# Fitting a nanobody to a putative response regulator

How can a binder cover oily side chains without stranding the charges beside them? That is the problem at this site on a putative two-component response regulator from Fulvivirga, where helices and loops present leucine, methionine and tyrosine alongside lysine and acidic residues.

Target sequence: MKRKKLLIIHKDDSTRREMHNILSHFDFDLVYADDALHGLYAAKSASPDLIISEVNVAILNGLEMCQMIRNDKEIRGIPMILLHNELDLEYIRKAKLIEVNAFLIKPYLDNSLIYAIKSALHEDDLHINKNRRPLRYEDCKVPVLSKVQYA

Starting nanobody: QVQLVESGGGLVQAGGSLRLSCAASGRTISDFLLGWFRQAPGKERDIVAAIFGDGGSTYYADSVKGRFTISRDNAKNTVYLQMNSLKPEDTAVYYCNAIGRDPETGKEKSSWGQGTQVTVSS

Predicted complex (target, then binder):
């Protein structure tokens, strides 16, 4: 049984540390890249099961990187999640056109990230790192969302 | 270890064309991510274009889209940058870059050429 491999492409150490803190609760193989070129190389060479990237990364922006991935015969099928620090409807529109699986606005709740990962991987449950307690509802503190509250 | 040697730079008038070559030796480029960068005086090194060595997708900076074309010839172990409709703003040292797996460490490693000067006069 093979651990899922997540490629995390970030600009600064704070995003890397946040991702590590959240995702180390689960039995993932985490691969990090600190710019879009190394991210593109890793997408091909490491064959990740999921890519999580900031939009604002070094060298190329994350949307340009995602477009290059979708145009590549070998890696076009890898699901992708984008993280951004502001609501930008044009970026969301572009992300949908290139079939990015989720677009999250910082700050996001831990449960929102976990839900996006489960959805992108088509997994009902994630394997827990045996050195950590299971993630529980109260650890996430995600409010109940409704169309009235946010629409 | 991959060694990269650029060539094809020079002085050209605005509107002209140049073709840069980057010859790789030591390893084949088919497993590499290959790119061209440029550095103008007083500025940081910026990406111009990139291509997967196996013929995958390409990237172009907005400032060069429609004017520059990156390509590769794996039989010659060489990556090219065809530069058309050159502008004085394209004046820079152009560097070839290759990202590949270091077989000794298993980690990604960037390799750079020494650069070739491109000067576009108005």
């Amino acid at each position: 049984m093979k651990r899922k491999k997540l490629l995390i492409i970030h600009k600064d150490d704070s995003t890397r540390r946040e991702m590590h803190n959240i995702l180390s609760h689960f039995d993932f193989d985490l691969v990090y890249a600190d710019d879009a070129l190394h991210g593109l190389y890793a997408a091909k060479s490491a064959s990740p099961d999921l890519i999580i990237s900031e939009v604002n990364v070094a060298i190329l922006n994350g949307l340009e990187m995602c477009q290059m991935i979708r145009n590549d015969k070998e890696i076009r099928g890898i699901p992708m999640i984008l993280l951004h620090n502001e609501l930008d409807l044009e970026y969301i529109r572009k992300a949908k056109l290139i079939e990015v699986n989720a677009f999250l606005i910082k700050p996001y709740l831990d449960n929102s990230l976990i839900y996006a990962i489960k959805s992108a991987l088509h997994e009902d449950d994630l394997h827990i790192n045996k050195n950590r307690r299971p993630l529980r509802y109260e650890d996430c503190k995600v409010p109940v969302l409704s169309k009235v509250q946010y629409a | 270890q991959v060694q990269l040697v650029e060539s094809g730079g020079g002085l050209v008038q605005a509107g002209g064309s140049l073709r840069l070559s980057c010859a790789a030796s030591g390893r084949t480029i088919s497993d590499f991510l290959l790119g061209w960068f440029r550095q103008a005086p007083g500025k940081e090194r910026d990406i111009v274009a990139a291509i997967f060595g196996d013929g995958g997708s390409t990237y172009y900076a907005d400032s060069v889209k429609g004017r520059f074309t990156i390509s590769r010839d794996n039989a010659k172990n060489t990556v090219y940058l065809q530069m058309n409709s050159l502008k004085p703003e394209d004046t820079a040292v152009y560097y070839c870059n290759a990202i590949g797996r270091d077989p000794e460490t298993g980690k990604e490693k960037s390799s750079w050429g020494q650069g070739t000067q491109v000067t576009v006069s108005s």

Numbering runs sequentially along each chain and follows no antibody scheme. All structures and changes in binding here are predictions, not measurements.

At the start, the binder's L33 and framework residues F37 and I47 gather around target L37. CDR2 faces target K44, M68 and D72, while CDR3 lies against target H38 and Y41. Each variant is compared with the parent, the best design so far. Mutations are always in the binder.

## 1. Positions 59 and 99

Binder Y59 in CDR2 rests on target L60, E64 and M68, and I99 in CDR3 on target L37, H38 and Y41. Does changing Y to N at position 59 and I to M at 99 cost any binding?

Prediction: Yes, a great deal. No reliable pose emerges. Asparagine may cover too little of the oily surface, though either mutation could be responsible.

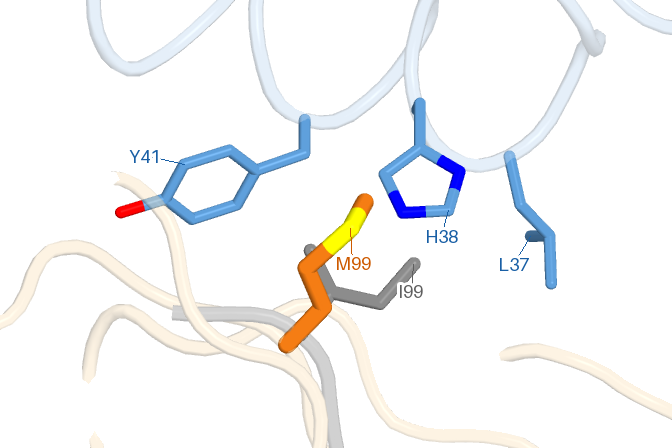
I to M at 99, overlaid on the parent's pose near target L37, H38 and Y41, with old side chains gray, new ones orange and target residues blue. Dashes in these pictures mark polar contacts in a single prediction; the text goes by what most predictions agree on, which may be fewer bonds.

## 2. Positions 52 and 109

Binder F52 in CDR2 contacts target L40, K44, M68 and D72; K109 in CDR3 has no steady partner. Do F to L at position 52 and K to E at 109 weaken or strengthen the association?

Prediction: They strengthen it, and this variant becomes the parent. L52 keeps those contacts except M68, while E109 stays unengaged. Binder D54 loses its salt bridge to target K44 but also escapes the like charge of target D72. That relief may help, though the contacts give no clear explanation.

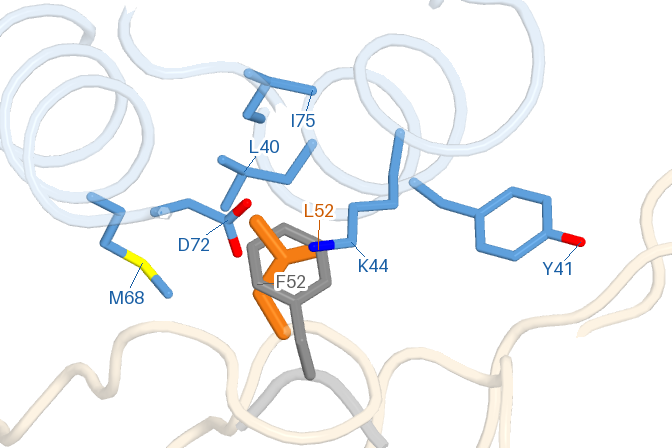
F to L at 52, among target L40, K44, M68 and D72.

## 3. Positions 56, 57 and 59

In CDR2, G56 grazes target D72, S57 touches target M68 and N71 and hydrogen-bonds to the M68 backbone, and Y59 covers target L60, E64 and M68. Is binding better or worse with G to D at position 56, S to L at 57 and Y to I at 59?

Prediction: Far worse, with no dependable pose. Losing both the serine hydroxyl and the tyrosine ring is a plausible cause.

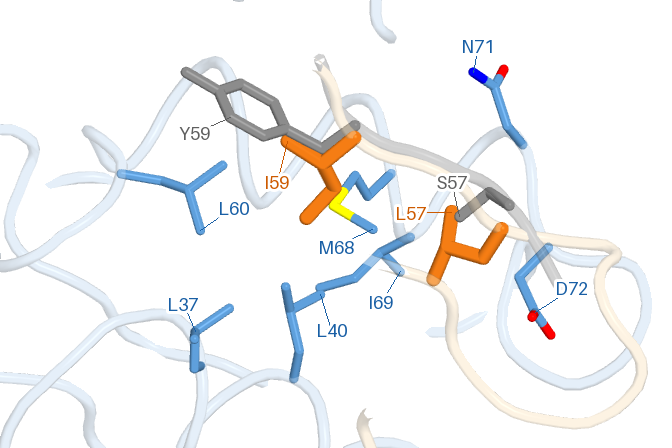
Y to I at 59 and S to L at 57, overlaid on the parent's pose near target L60, M68 and N71.

## 4. Positions 57 and 100

Binder S57 bonds to the target's M68 backbone, and G100 in CDR3 just brushes target Y41. Is there a cost to S to Y at position 57 with G to E at 100?

Prediction: Yes, a large one, and the binder cannot be placed confidently. Both side chains grow considerably, so crowding is a reasonable guess.

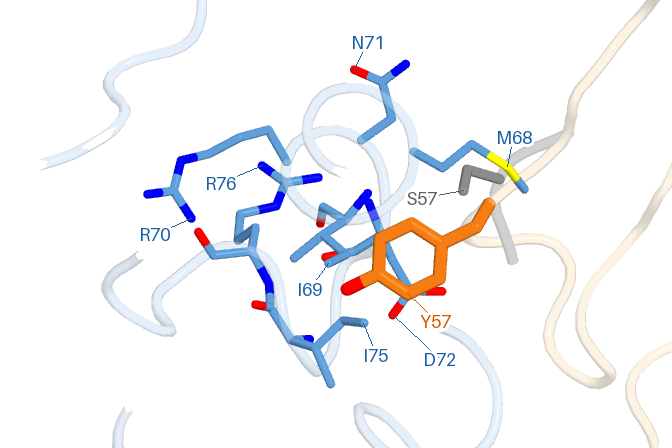
S to Y at 57, overlaid on the parent's pose near target M68, N71 and D72.

## 5. Positions 59, 99 and 100

Binder Y59 lies over target L60, E64 and M68, while I99 and, faintly, G100 meet target Y41. Do Y to E at position 59, I to N at 99 and G to Y at 100 loosen or tighten the association?

Prediction: They loosen it greatly, leaving no trustworthy pose. Polar side chains replace two packing residues, and the new glutamate may repel target E64.

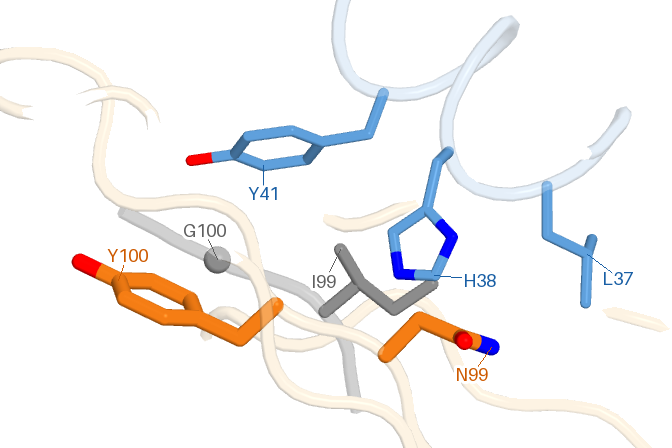
I to N at 99 and G to Y at 100, with target L37, H38 and Y41.

## 6. Positions 59 and 101

Binder Y59 reaches target L60, E64 and M68. R101 in CDR3 leans on target Y41 and bonds to it through the backbone. Do Y to R at position 59 and R to D at 101 leave binding better or worse?

Prediction: Much worse, with no settled pose. Arginine could pair with target E64, yet every replacement of Y59 so far accompanies a collapse. The ring may matter more than charge, although it never changes alone.

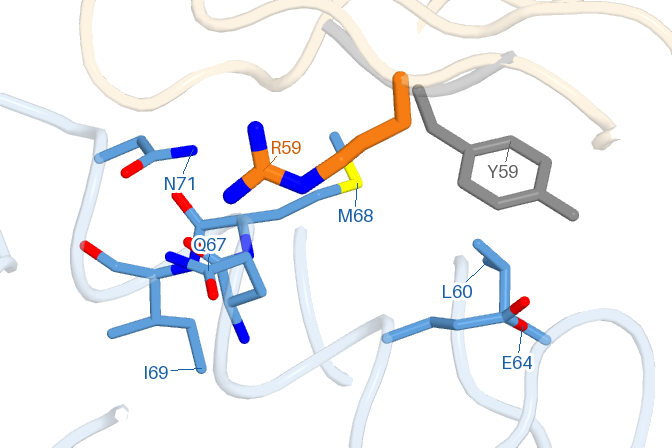
Y to R at 59, overlaid on the parent's pose near target L60, E64 and M68.

## 7. Positions 56, 57 and 100

Binder G56 and G100 skim target D72 and Y41 respectively, and S57 bonds to the target's M68 backbone. Do we lose binding with G to D at position 56, S to R at 57 and G to S at 100?

Prediction: Yes, heavily, and the pose is uncertain. Position 57 may lack room, or the loops may need a glycine's flexibility.

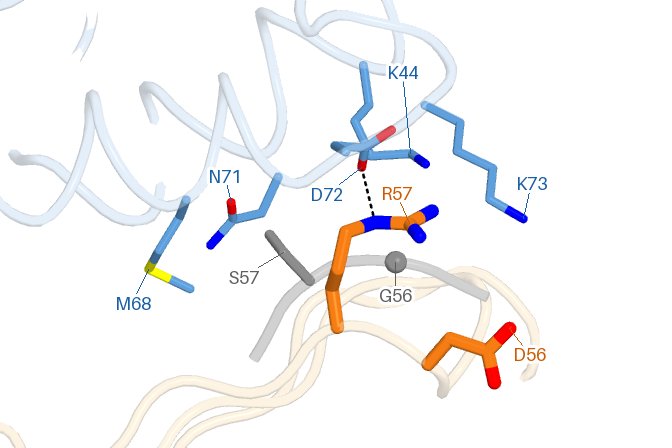
S to R at 57 and G to D at 56, with target K44, M68, N71 and D72.

## 8. Positions 32, 53 and 54

Binder F32 in CDR1 grazes target Y41; G53 and D54 in CDR2 have no steady partners. Do F to L at position 32, G to P at 53 and D to G at 54 weaken or strengthen the association?

Prediction: They strengthen it, giving a new parent. P53 packs against target Y41 and K44 and makes a backbone hydrogen bond to K44, while L32 and G54 make no steady contact. Binder L52 regains target M68, and S57 adds a backbone bond to target D72. Proline beside glycine may shape a better-fitting turn, though no mutation is isolated.

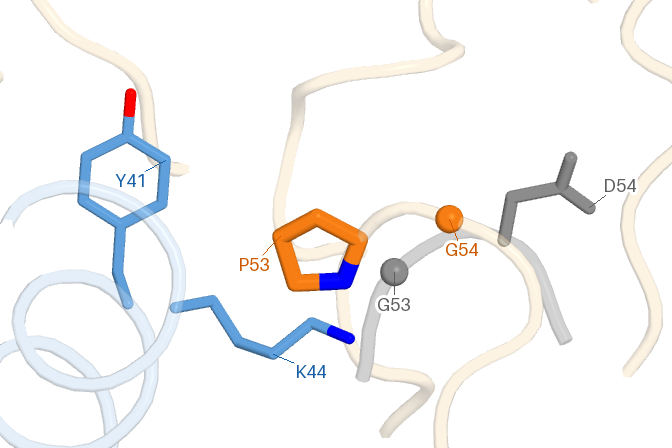
G to P at 53 and D to G at 54, beside target Y41 and K44.

## 9. Positions 32, 57 and 107

Binder S57 touches target N71 and D72 and bonds to M68 and D72; L32 and CDR3's K107 are unengaged. Is binding better or worse with L to M at position 32, S to N at 57 and K to F at 107?

Prediction: Worse, and the pose shifts. N57 keeps only the bond to target M68. M32 brushes target Y41 and F107 finds target P143, apparently too little compensation.

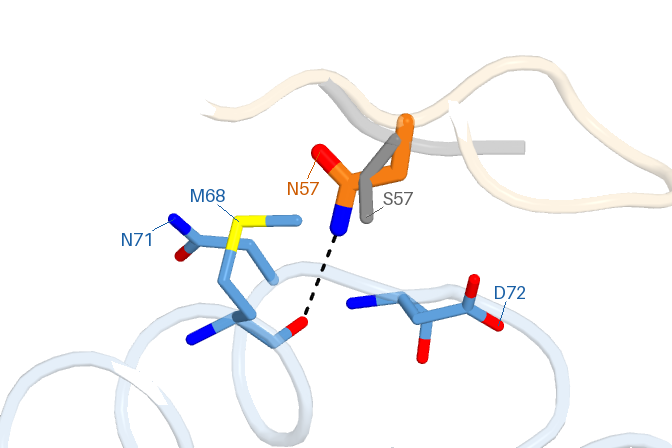
S to N at 57, with the parent overlaid on the new pose near target M68, N71 and D72.

## 10. Positions 101 and 108

In CDR3, R101 bonds through its backbone to target Y41, and E108 rests on the same residue. Does R to Y at position 101 with E to I at 108 cost anything?

Prediction: No, binding holds, and the parent stays. Y101 keeps the bond, which needs no particular side chain, and packs on target Y41. I108 covers target H38 and Y41, and binder Y59 bonds to target E64. Why these additions bring no gain is unclear.

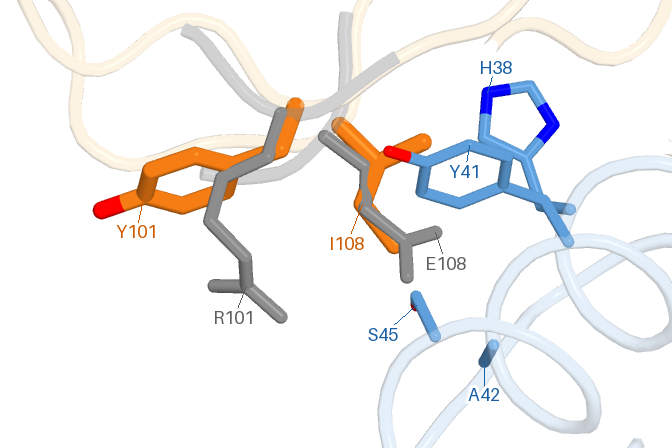
E to I at 108 and R to Y at 101, near target H38, Y41 and A42.

## 11. Positions 56, 99 and 101

Binder G56 skims target K44 and D72, I99 contacts target L37, H38 and Y41, and R101 bonds to Y41. Do G to D at position 56, I to V at 99 and R to F at 101 weaken or strengthen the association?

Prediction: Neither, so the parent stays. D56 is unengaged, V99 lets go of target L37, and F101 keeps the backbone bond while packing on target Y41. Binder S57 trades its earlier bonds for a different one to target D72, and binder Y59 and E108 bond to target E64 and H38 respectively. Gains and losses seem to cancel.

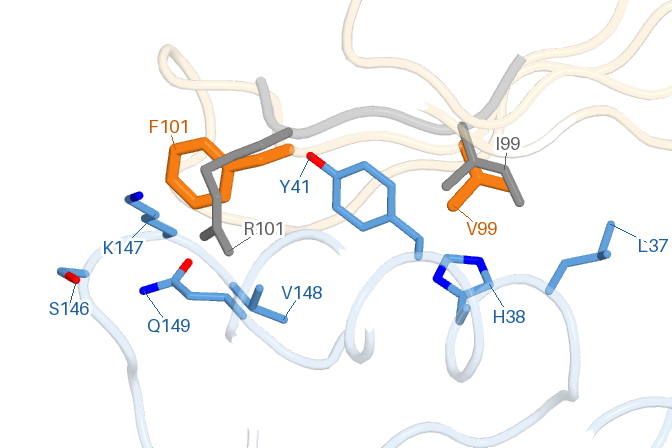
I to V at 99 and R to F at 101, near target L37, H38 and Y41.

## 12. Positions 57, 99 and 108

Binder S57 engages target M68, N71 and D72, I99 spans target L37, H38 and Y41, and E108 touches Y41. Is binding better or worse with S to T at position 57, I to V at 99 and E to I at 108?

Prediction: Better, and this becomes the parent. T57 gives up target M68 but packs on N71 and D72 and hydrogen-bonds to D72. V99 and I108 both cover target H38 and Y41, with I108 reaching A42. Binder S110 bonds to target H38, while P53 leaves target Y41. Threonine keeps a small hydroxyl side chain, which may suit this polar edge, but the gain belongs to the combination.

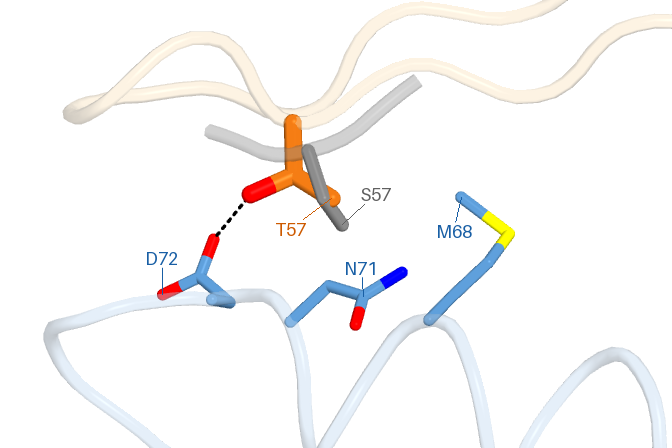
S to T at 57, beside target M68, N71 and D72.

## 13. Positions 58, 97 and 99

Binder T58 in CDR2 grazes target M68, N97 in CDR3 grazes target L37, and V99 packs on target H38 and Y41. Is binding lost with T to P at position 58, N to T at 97 and V to A at 99?

Prediction: Yes, it drops. All three new residues make only glancing contact, and the pose shifts. Binder L33 and I47 lose target L37, despite new packing by binder F37, P53 and W112. Alanine may be too small to support this patch.

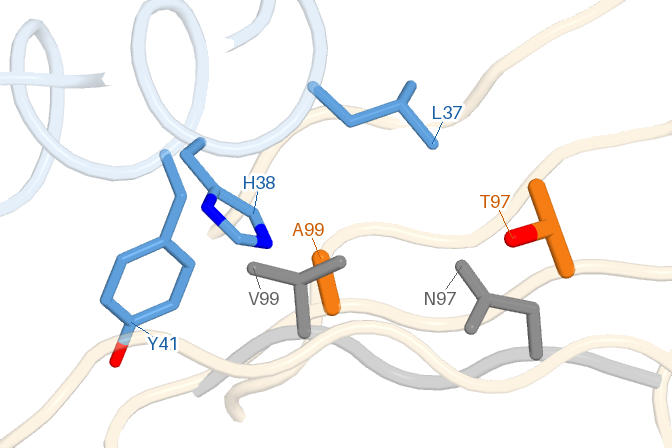
V to A at 99 and N to T at 97, near target L37, H38 and Y41.

## 14. Positions 52 and 54

Binder L52 contacts target L40, K44, M68 and D72, while G54 brushes target K44 and E74. Do L to I at position 52 and G to K at 54 weaken or strengthen the association?

Prediction: They weaken it. I52 loses target L40 and D72, and K54 makes only light contact, although binder P53 regains target Y41. Isoleucine branches nearer the backbone, which may shorten its reach.

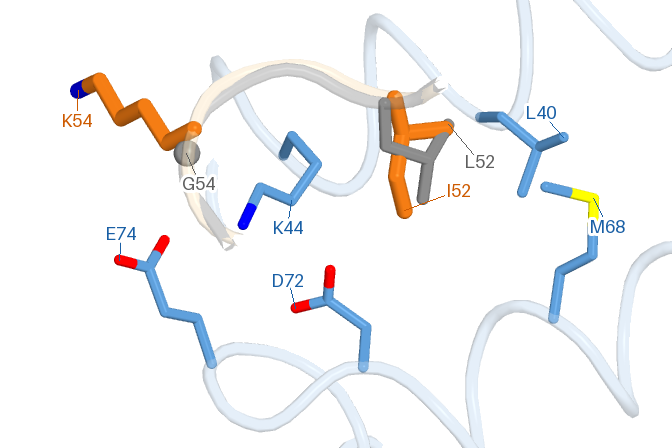
L to I at 52 and G to K at 54, among target L40, K44, M68, D72 and E74.

## 15. Positions 33, 52 and 54

Binder L33 in CDR1 covers target L37, L40 and Y41, L52 sits among target L40, K44, M68 and D72, and G54 skims K44 and E74. Is binding better or worse with L to F at position 33, L to K at 52 and G to I at 54?

Prediction: Far worse, with no credible pose. Lysine brings charge into a partly oily spot beside target K44, and the other two mutations may add crowding.

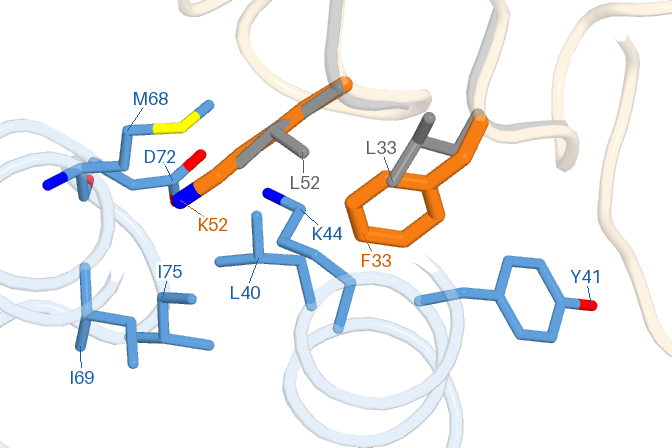
L to K at 52 and L to F at 33, overlaid on the parent's pose near target L40, Y41 and K44.

## What this target wants

Variant 12 is the best design, with a confidently modelled interface and far better predicted binding than the start. It carries the mutations of variants 2, 8 and 12.

Final sequence: QVQLVESGGGLVQAGGSLRLSCAASGRTISDLLLGWFRQAPGKERDIVAAILPGGGTTYYADSVKGRFTISRDNAKNTVYLQMNSLKPEDTAVYYCNAVGRDPETGKIESSWGQGTQVTVSS

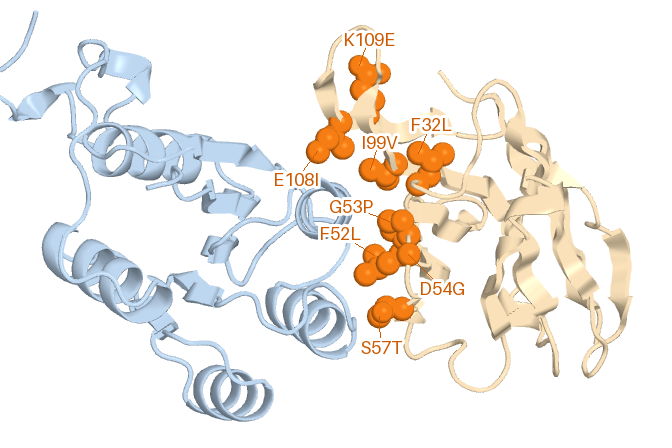
The final complex, with the target pale blue, the binder pale orange and side chains that differ from the start as orange spheres.

The predictions favor a hydrophobic center, with binder L33, F37 and I47 around target L37, and tyrosine at 59 over target L60, E64 and M68. In CDR2 they favor leucine at 52, a proline-glycine pair at 53 and 54 near target K44, and a small hydroxyl side chain at 57 beside target D72. In CDR3, valine or isoleucine at 99 and isoleucine at 108 cover target H38 and Y41, supported by a hydrogen bond from binder S110. Position 101 bonds through its backbone and accepts arginine or an aromatic ring.

The predictions disfavor replacing binder Y59 or G100, putting larger residues than threonine at 57, placing alanine, asparagine or methionine at 99, and introducing charge at 52. Each warning comes from mutations made in combination, so it applies less certainly to any one alone.